Side-chain swaps in a nanobody directed at a YfcL family protein

A phenylalanine on a helix of the target, a YfcL family protein, lay at the heart of the site in this study. With a nearby leucine, glycine and tyrosine it formed a largely nonpolar patch, bordered by aspartates and glutamates. All structures described here were modeled, so every effect on binding should be read as a prediction rather than a measurement.

The target sequence was: MLSEYESYLLDKIDSRVEHATDDELFAGGYLQGHITLAIAELEQENNMQLEALRARVEESIKKAIKAGELSPPDQVLVLSTWNDLVNSIN

The binder, a nanobody, began as: EVQVVESGGGLVQPGGSLRLSCAASGFTSSSIPLYMAWYRQAPGNQHERVAIILRNGRTRYPDSVKGRFTISRDNAKNTGYLQMNSLKSEDTAVYYCARLEHDRELGKRKLYWGQGTQVTVSS

Predicted structure:
Amino acid sequence: MLSEYESYLLDKIDSRVEHATDDELFAGGYLQGHITLAIAELEQENNMQLEALRARVEESIKKAIKAGELSPPDQVLVLSTWNDLVNSIN
Amino acid sequence: EVQVVESGGGLVQPGGSLRLSCAASGFTSSSIPLYMAWYRQAPGNQHERVAIILRNGRTRYPDSVKGRFTISRDNAKNTGYLQMNSLKSEDTAVYYCARLEHDRELGKRKLYWGQGTQVTVSS
Repeated sequence: MLSEYESYLLDKIDSRVEHATDDELFAGGYLQGHITLAIAELEQENNMQLEALRARVEESIKKAIKAGELSPPDQVLVLSTWNDLVNSIN
Repeated sequence: EVQVVESGGGLVQPGGSLRLSCAASGFTSSSIPLYMAWYRQAPGNQHERVAIILRNGRTRYPDSVKGRFTISRDNAKNTGYLQMNSLKSEDTAVYYCARLEHDRELGKRKLYWGQGTQVTVSS
């Protein structure tokens, strides 16, 4: 279940690469790390729910923001890109 | 200050091979880029991305070079590579390496480019 979500999300990011702007390449690459981390953590917790993945990735990004990892424009970019990706799962 | 230098270009016959290197230096901390890519530009043309490797190791190529070009990296050496096989005259261009660095401590990102290395495929 989570491996299917991971494959879908990573393939979606990869499909955008050919025509991606520098901003989109950054956001995609940055999100891949958060997605992979979130999935590894959820697998250790035996939690396979999509809503858990959505929440864990958002939580991971918010922690990174509090840690100062992203400029204000990049915070908006990353969060909007994540919302677009995860909402595309339907 | 981060610097990127390409090397390994040269003159080669059609059907030949070359291996390009992309050496990066000047890092203060992490040396694994969010992505590394190779671009090429022939005179009078826009640059074309011919290979990209993402942080997670996934790679992508346009159809024009797929199956002939392979991007790789050695994170311990801060060096990327482009293996170019079955070269054609159409591959003649200046090849540029690019690295996207993200300084998480400063909250800054920057795309670094080298000066390019010439590849000429001619009989």

Residues are numbered sequentially along each chain, without an antibody numbering scheme. In the starting model, L34 and Y35 of the nanobody's first binding loop, CDR1, covered the target's L25, F26, G29 and Y30. CDR2 met the target around D14, V17 and Q32. CDR3 brought L100, H102 and R109 against the target's F26 and also reached the target loop running from G68 to S71. Each mutant was compared with the parent sequence, meaning the best design up to that point.

The CDR3 swap L111F was predicted to be damaging. The leucine had only grazed the target's D22, and the phenylalanine found no lasting contact at all. The nanobody's R109 gained a hydrogen bond to the backbone of that aspartate, so these small contact changes did not clearly explain the setback.

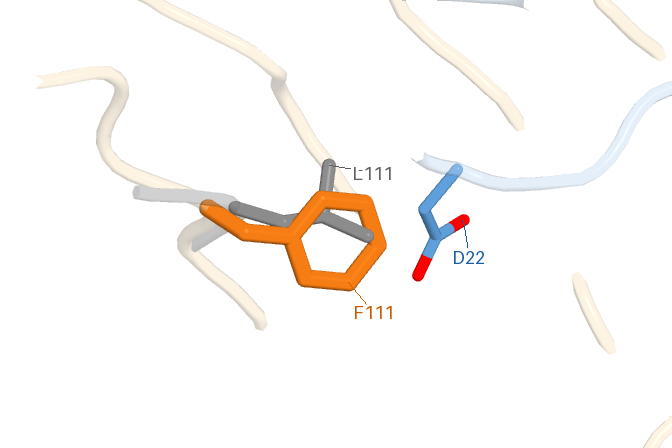
L111F is shown beside target D22, with the old side chain in gray, the new one in orange and the target residue in blue. Only one of the repeated predictions is pictured each time, with dashes for its possible hydrogen bonds; the text goes by what most predictions agree on, which may be fewer bonds.

I52V/G107D was predicted to be severely damaging. In the parent sequence, I52 rested on the target's V17 and L25, while G107 made main-chain hydrogen bonds with the target's G68 and S71. The mutant could not be placed reliably on the target. Valine shortens a nonpolar contact and aspartate restricts a flexible backbone near acidic residues, so either swap could have been responsible.

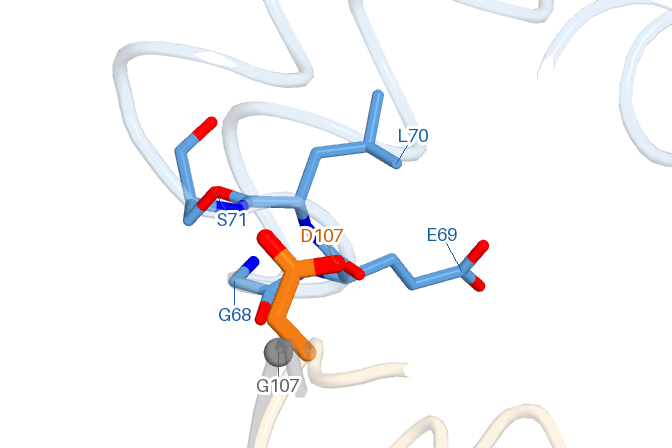
G107D is overlaid on the parent pose beside target G68, E69, L70 and S71.

For L34A/I52Y, the prediction was again one of severe damage, and no dependable binding arrangement emerged. L34 had covered the target's F26, G29 and Y30, a surface that alanine is probably too short to span. Tyrosine may also have been too bulky for the space I52 occupied against the target's V17 and L25.

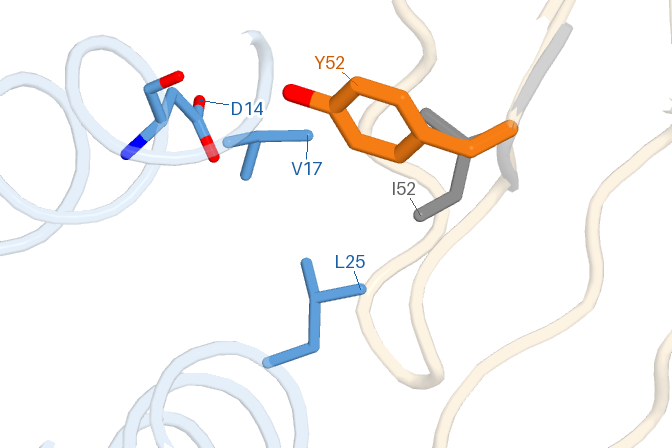
I52Y is overlaid on the parent pose near target D14, V17 and L25.

The mutant Y35D/R104N was computed to be strongly damaging. Y35 had lain against the target's L25, and R104 had formed a salt bridge with the target's E69. The new contacts could not be established, but both swaps made the nanobody more negative, which plausibly suited this acidic site poorly.

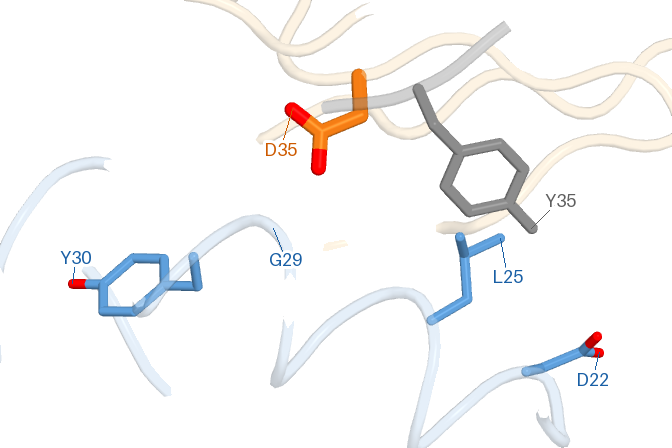
Y35D is shown with target D22, L25, G29 and Y30.

Heavy damage was also predicted for N56H/R109M. N56 had hydrogen-bonded to the target's Q32, and R109 had lain along the target's F26 while pairing with its D23 and D74. Methionine can imitate the nonpolar stem of arginine but not the charged tip. With the mutant's position unresolved and both residues changed, that remained only a possible cause.

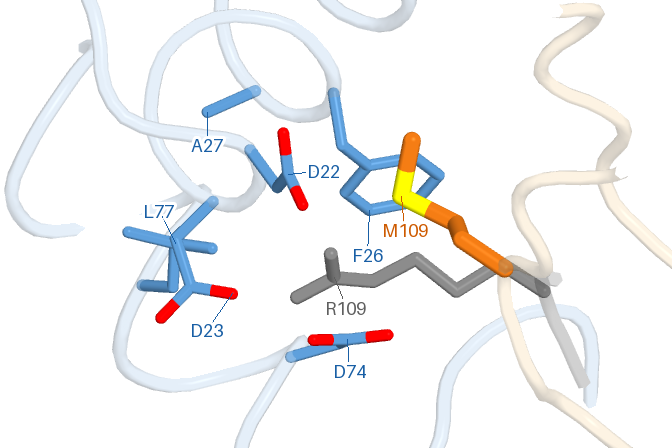
R109M is overlaid on the parent pose among target residues including D23, F26 and D74.

Y35N/N56D was predicted to be highly damaging, and its modeled complex was too uncertain to interpret. It removed the aromatic ring that had met the target's L25 and put a carboxylate in place of the amide bonded to the target's Q32. Lost nonpolar surface and added negative charge were both credible explanations.

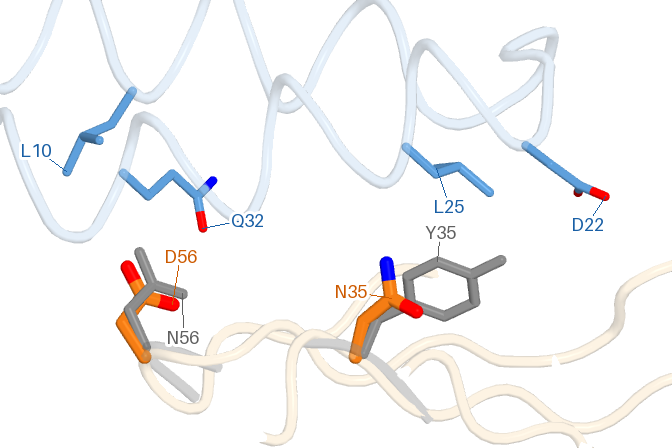
Y35N and N56D are overlaid on the parent pose with target L10, D22, L25 and Q32.

The pair R104Y/G107K came out as severely damaging in the prediction. Both original residues had engaged the target loop, R104 through the side chain of E69 and G107 through the backbone of G68 and S71. No trustworthy arrangement replaced these contacts. Position 107 had now fared badly with either charge, hinting that glycine's small size mattered, although neither swap there was made alone.

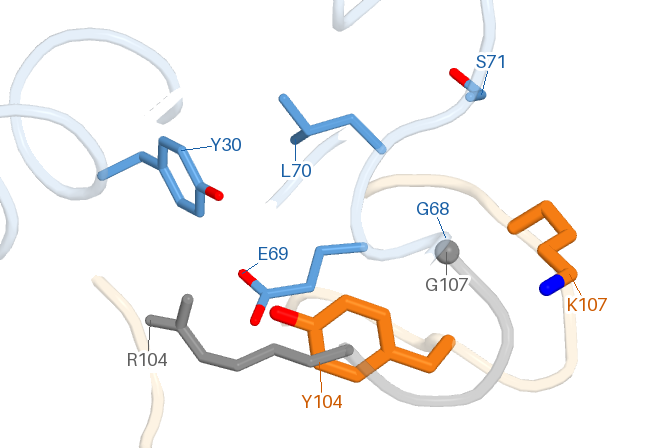
R104Y and G107K are overlaid on the parent pose beside target Y30 and G68 to S71.

R58K/R104P was predicted to be damaging. R58 had touched the target's L10 and formed salt bridges with its D11 and D14. Lysine preserved that charge with a shorter reach, whereas proline at 104 removed the charge facing the target's E69 and would constrain CDR3. The mutant's placement was too doubtful to show which mattered.

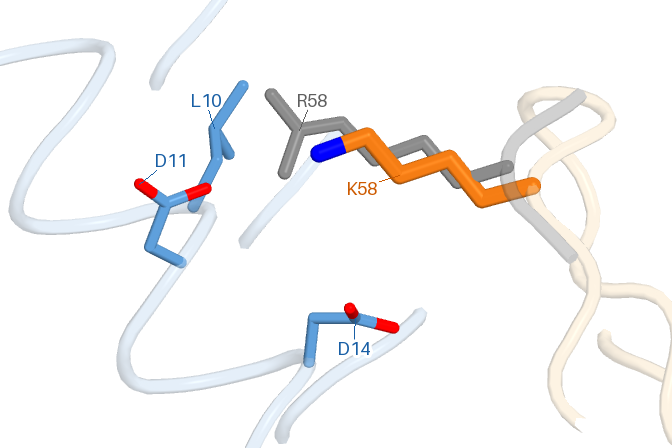
R58K is shown with target L10, D11 and D14.

The swaps L54I/H102F together had a damaging predicted effect. I54 reached the target's V17, where leucine had merely brushed its D14 and Q32. F102 stayed on the target's F26 and Y30 and spread onto its E69 and L70, but could not keep histidine's hydrogen bond to the E69 backbone. The nanobody's N56 also lost its bond to target Q32, while its R55 gained one to the backbone of target G29. Broader packing apparently did not make up for the polar contacts given away.

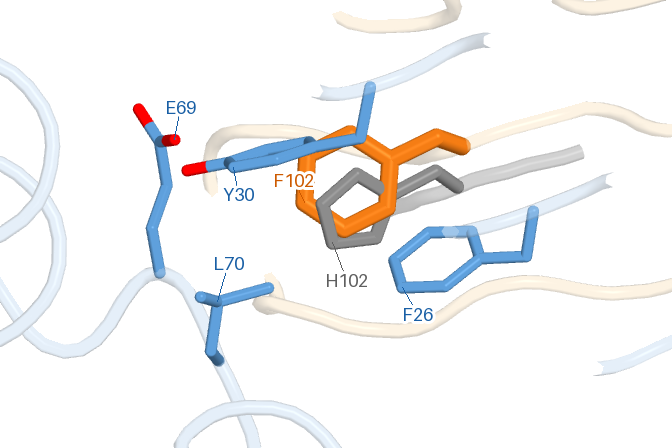
H102F is shown with target F26, Y30, E69 and L70.

R58K/R104S was likewise expected to be damaging. The model did not settle on a position, leaving the fate of the salt bridges from position 58 to the target's D11 and D14 unknown. Serine, like proline, could not pair with the charge of the target's E69. The similar outcomes suggested that proline's rigidity was not the whole explanation for the earlier loss.

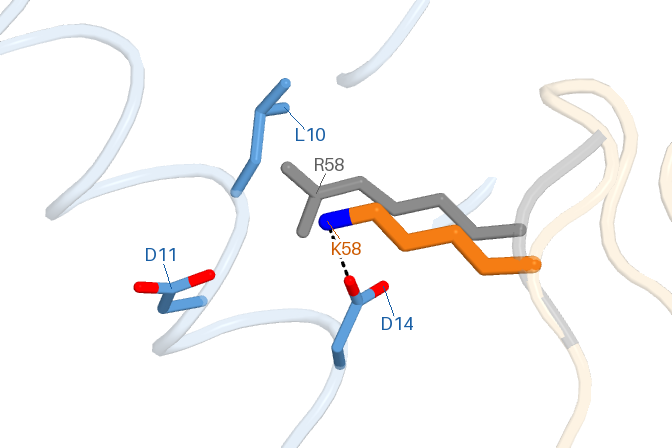
R58K appears beside target L10, D11 and D14.

R55I/R60Q was predicted to be advantageous, and this mutant became the parent sequence. R55 had held no stable contact, and I55 lightly touched the target's G29 and Q32. Position 60 exchanged packing and a backbone hydrogen bond at the target's D14 for packing on its V17 and E18. Meanwhile, the nanobody's L34 drew away from target G29, and its R58 from target L10. These mixed changes did not readily explain the gain, and neither swap could be credited alone.

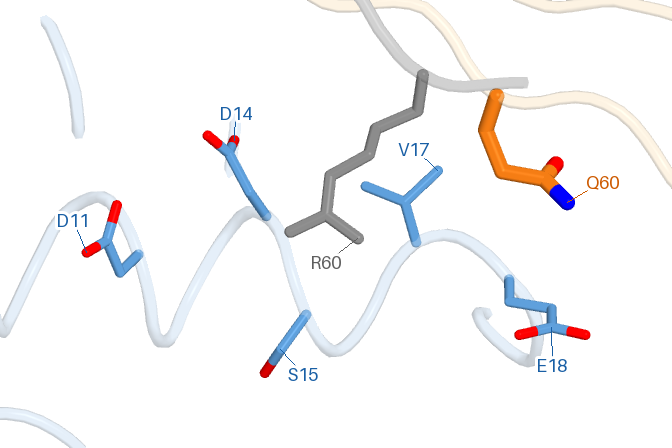
R60Q is shown with target D11, D14, S15, V17 and E18.

On this background, the single swap H102V was predicted to be damaging. Valine contacted the target's F26, Y30, E69 and L70, and the nanobody's I32, L34 and L54 picked up packing as well. Missing was the hydrogen bond from histidine to the backbone of target E69. Since valine and phenylalanine both lack a side-chain donor, the likely lesson was that this position needed to pack and hydrogen-bond at once.

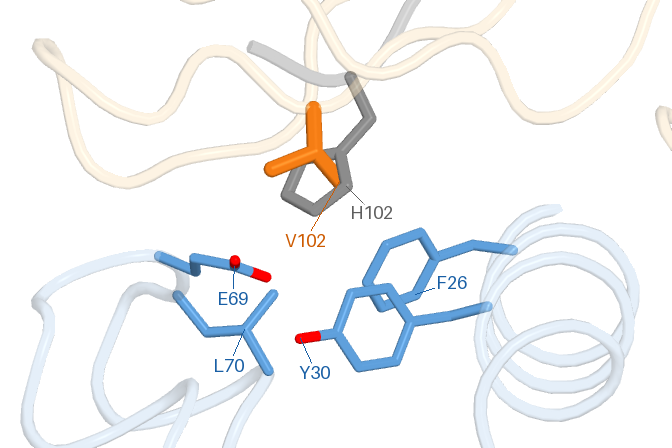
H102V is shown with target F26, Y30, E69 and L70.

The prediction for H102K/R104P was severely damaging, with no reliable placement on the target. Lysine can donate hydrogen bonds, but its flexible, charged chain may be a poor substitute for a flat ring against the target's F26 and Y30. Proline, replacing an arginine that leaned on the target's E69, could also have distorted CDR3.

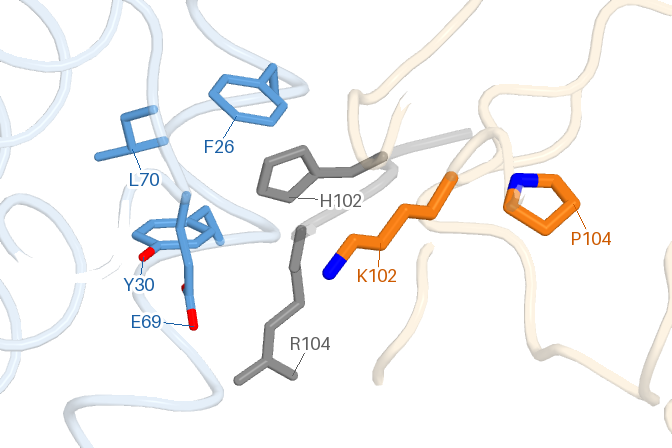
H102K and R104P are overlaid on the parent pose with target F26, Y30, E69 and L70.

L54W/R58K was computed to be advantageous, and both swaps passed into the parent sequence. L54 had rested on the target's V17, whereas the larger tryptophan reached its L25 and G29. A helical glycine leaves a shallow opening that a broad ring can cover. K58 kept the packing and salt bridge that arginine had made with target D14. Elsewhere in the nanobody, L34 regained target G29, R49 met target L25, and Q60 traded contact with target E18 for a hydrogen bond to the D14 backbone, while N56 lost its bond to target Q32. Tryptophan's share of the gain was not isolated, but lysine at 58 was evidently tolerated in this company.

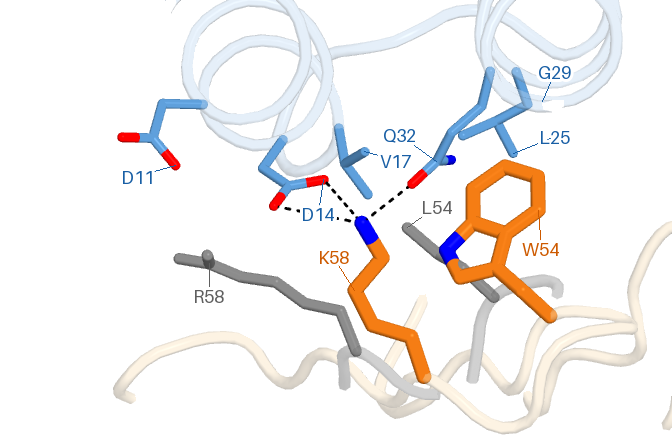
L54W and R58K are shown with target D11, D14, V17, L25, G29 and Q32.

Q60I, made alone, was predicted to be advantageous and was carried forward. Isoleucine gave up the hydrogen bond to the backbone of the target's D14 and lay against both that residue and target V17. The nanobody's W54 gained a hydrogen bond to the same aspartate and contact with the same valine, and its L34 met target Y30. A branched nonpolar side chain seemed to suit this edge of the site, perhaps partly by helping to seat the tryptophan.

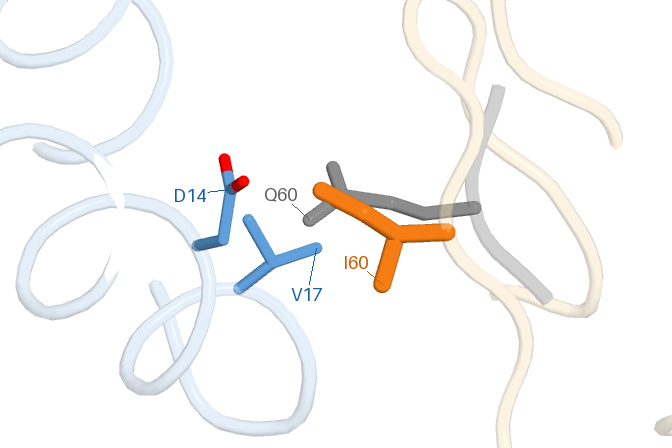
Q60I is shown with target D14 and V17.

L34P/R104F was predicted to be strongly damaging. P34 retained the target's F26 but touched its G29 instead of Y30, and the nanobody's Y35 gained contact with target F26. F104 leaned on the target's E69 much as arginine had. Such modest changes did not account for so large a loss, which may have reflected strain in CDR1 or the removal of a positive charge near the glutamate.

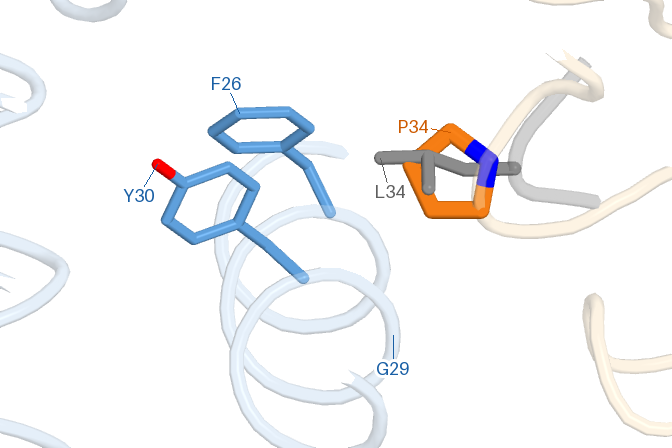
L34P is shown with target F26, G29 and Y30.

A severely damaging effect was computed for R109Y/L111Q, whose position on the target could not be defined. R109 had combined packing on the target's F26 with salt bridges to its D23 and D74, and L111 had rested on its D22. Tyrosine, like methionine before it, offered surface without charge. Both results were consistent with a need for arginine, though each involved a second swap.

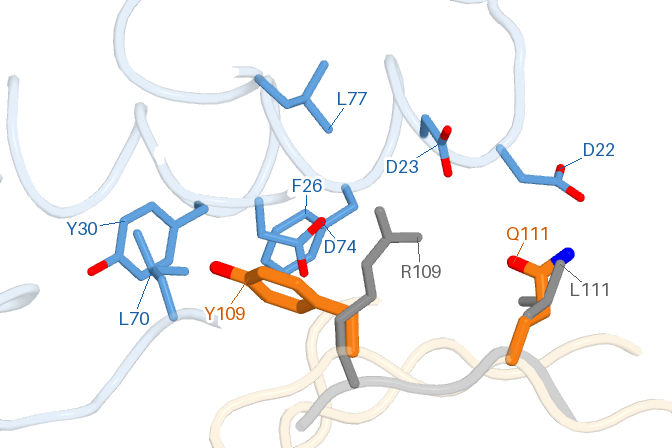
R109Y and L111Q are overlaid on the parent pose among target residues including D22, D23, F26 and D74.

W54L/H102F was predicted to be highly damaging. W54 had hydrogen-bonded to the target's D14 and covered its V17, L25, G29 and Q32, whereas leucine only skimmed D14, V17 and Q32. F102 again gained packing at the expense of the bond to the backbone of target E69. The nanobody's L34 also lost target Y30, and its R49 lost target A20 and L25. The drop exceeded that of the earlier mutant containing H102F, which suggested, without proving, a substantial role for the tryptophan.

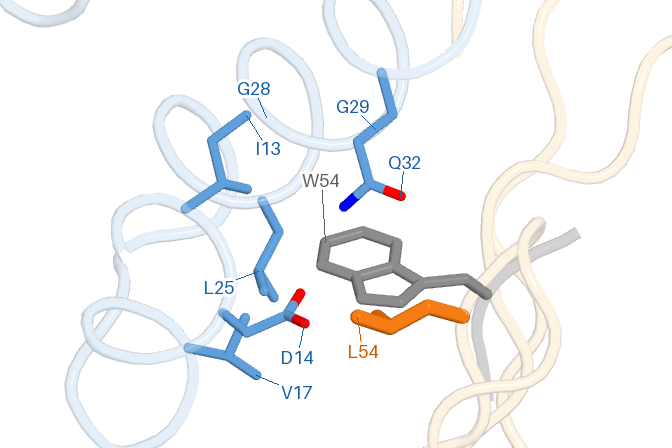
W54L is shown among target residues including D14, V17, L25, G29 and Q32.

The best design overall was the parent sequence established by Q60I. It differed from the start by L54W/R55I/R58K/R60I, all in CDR2. Its interface was modeled with confidence, and its predicted binding was far better than that of the starting nanobody.

Its sequence was: EVQVVESGGGLVQPGGSLRLSCAASGFTSSSIPLYMAWYRQAPGNQHERVAIIWINGKTIYPDSVKGRFTISRDNAKNTGYLQMNSLKSEDTAVYYCARLEHDRELGKRKLYWGQGTQVTVSS

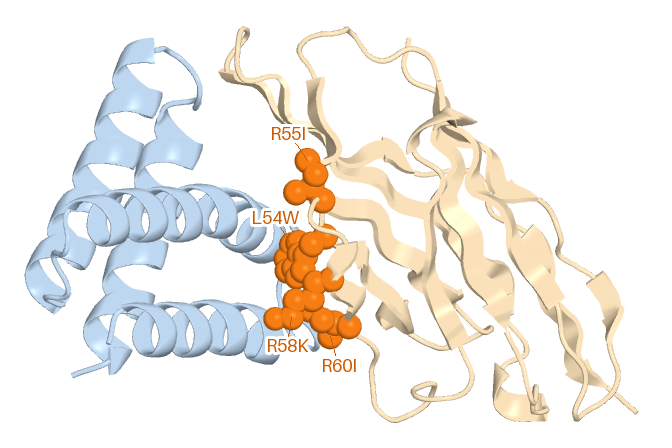
The whole final complex is shown with the target in pale blue, the nanobody in pale orange and the side chains of L54W/R55I/R58K/R60I as orange spheres.

The predictions favored a binder that covered the target's nonpolar center while supplying hydrogen bonds and positive charge to its acidic border. Around the target's F26, that meant leucines at binder positions 34 and 100, a histidine at 102 that also bonded to the backbone of target E69, and an arginine at 109 that reached target D23 and D74. The binder's Y35, R49 and I52 covered target L25, while its R104 and G107 lay along the target loop. In CDR2, the preferred combination was a large aromatic hydrogen-bond donor at 54, a positive residue at 58 facing target D14, and a branched nonpolar residue at 60 against target V17. Isoleucine at 55 accompanied these without a clear role of its own.

The predictions argued most directly against giving up the hydrogen bond at binder position 102 for extra packing, and against phenylalanine at 111. Less certainly, because the swaps came in pairs, they disfavored adding acidic residues, shrinking the side chains at 34, 35 or 54, resizing I52, replacing G107, putting proline into the contact loops, and removing the charge at 104 or 109.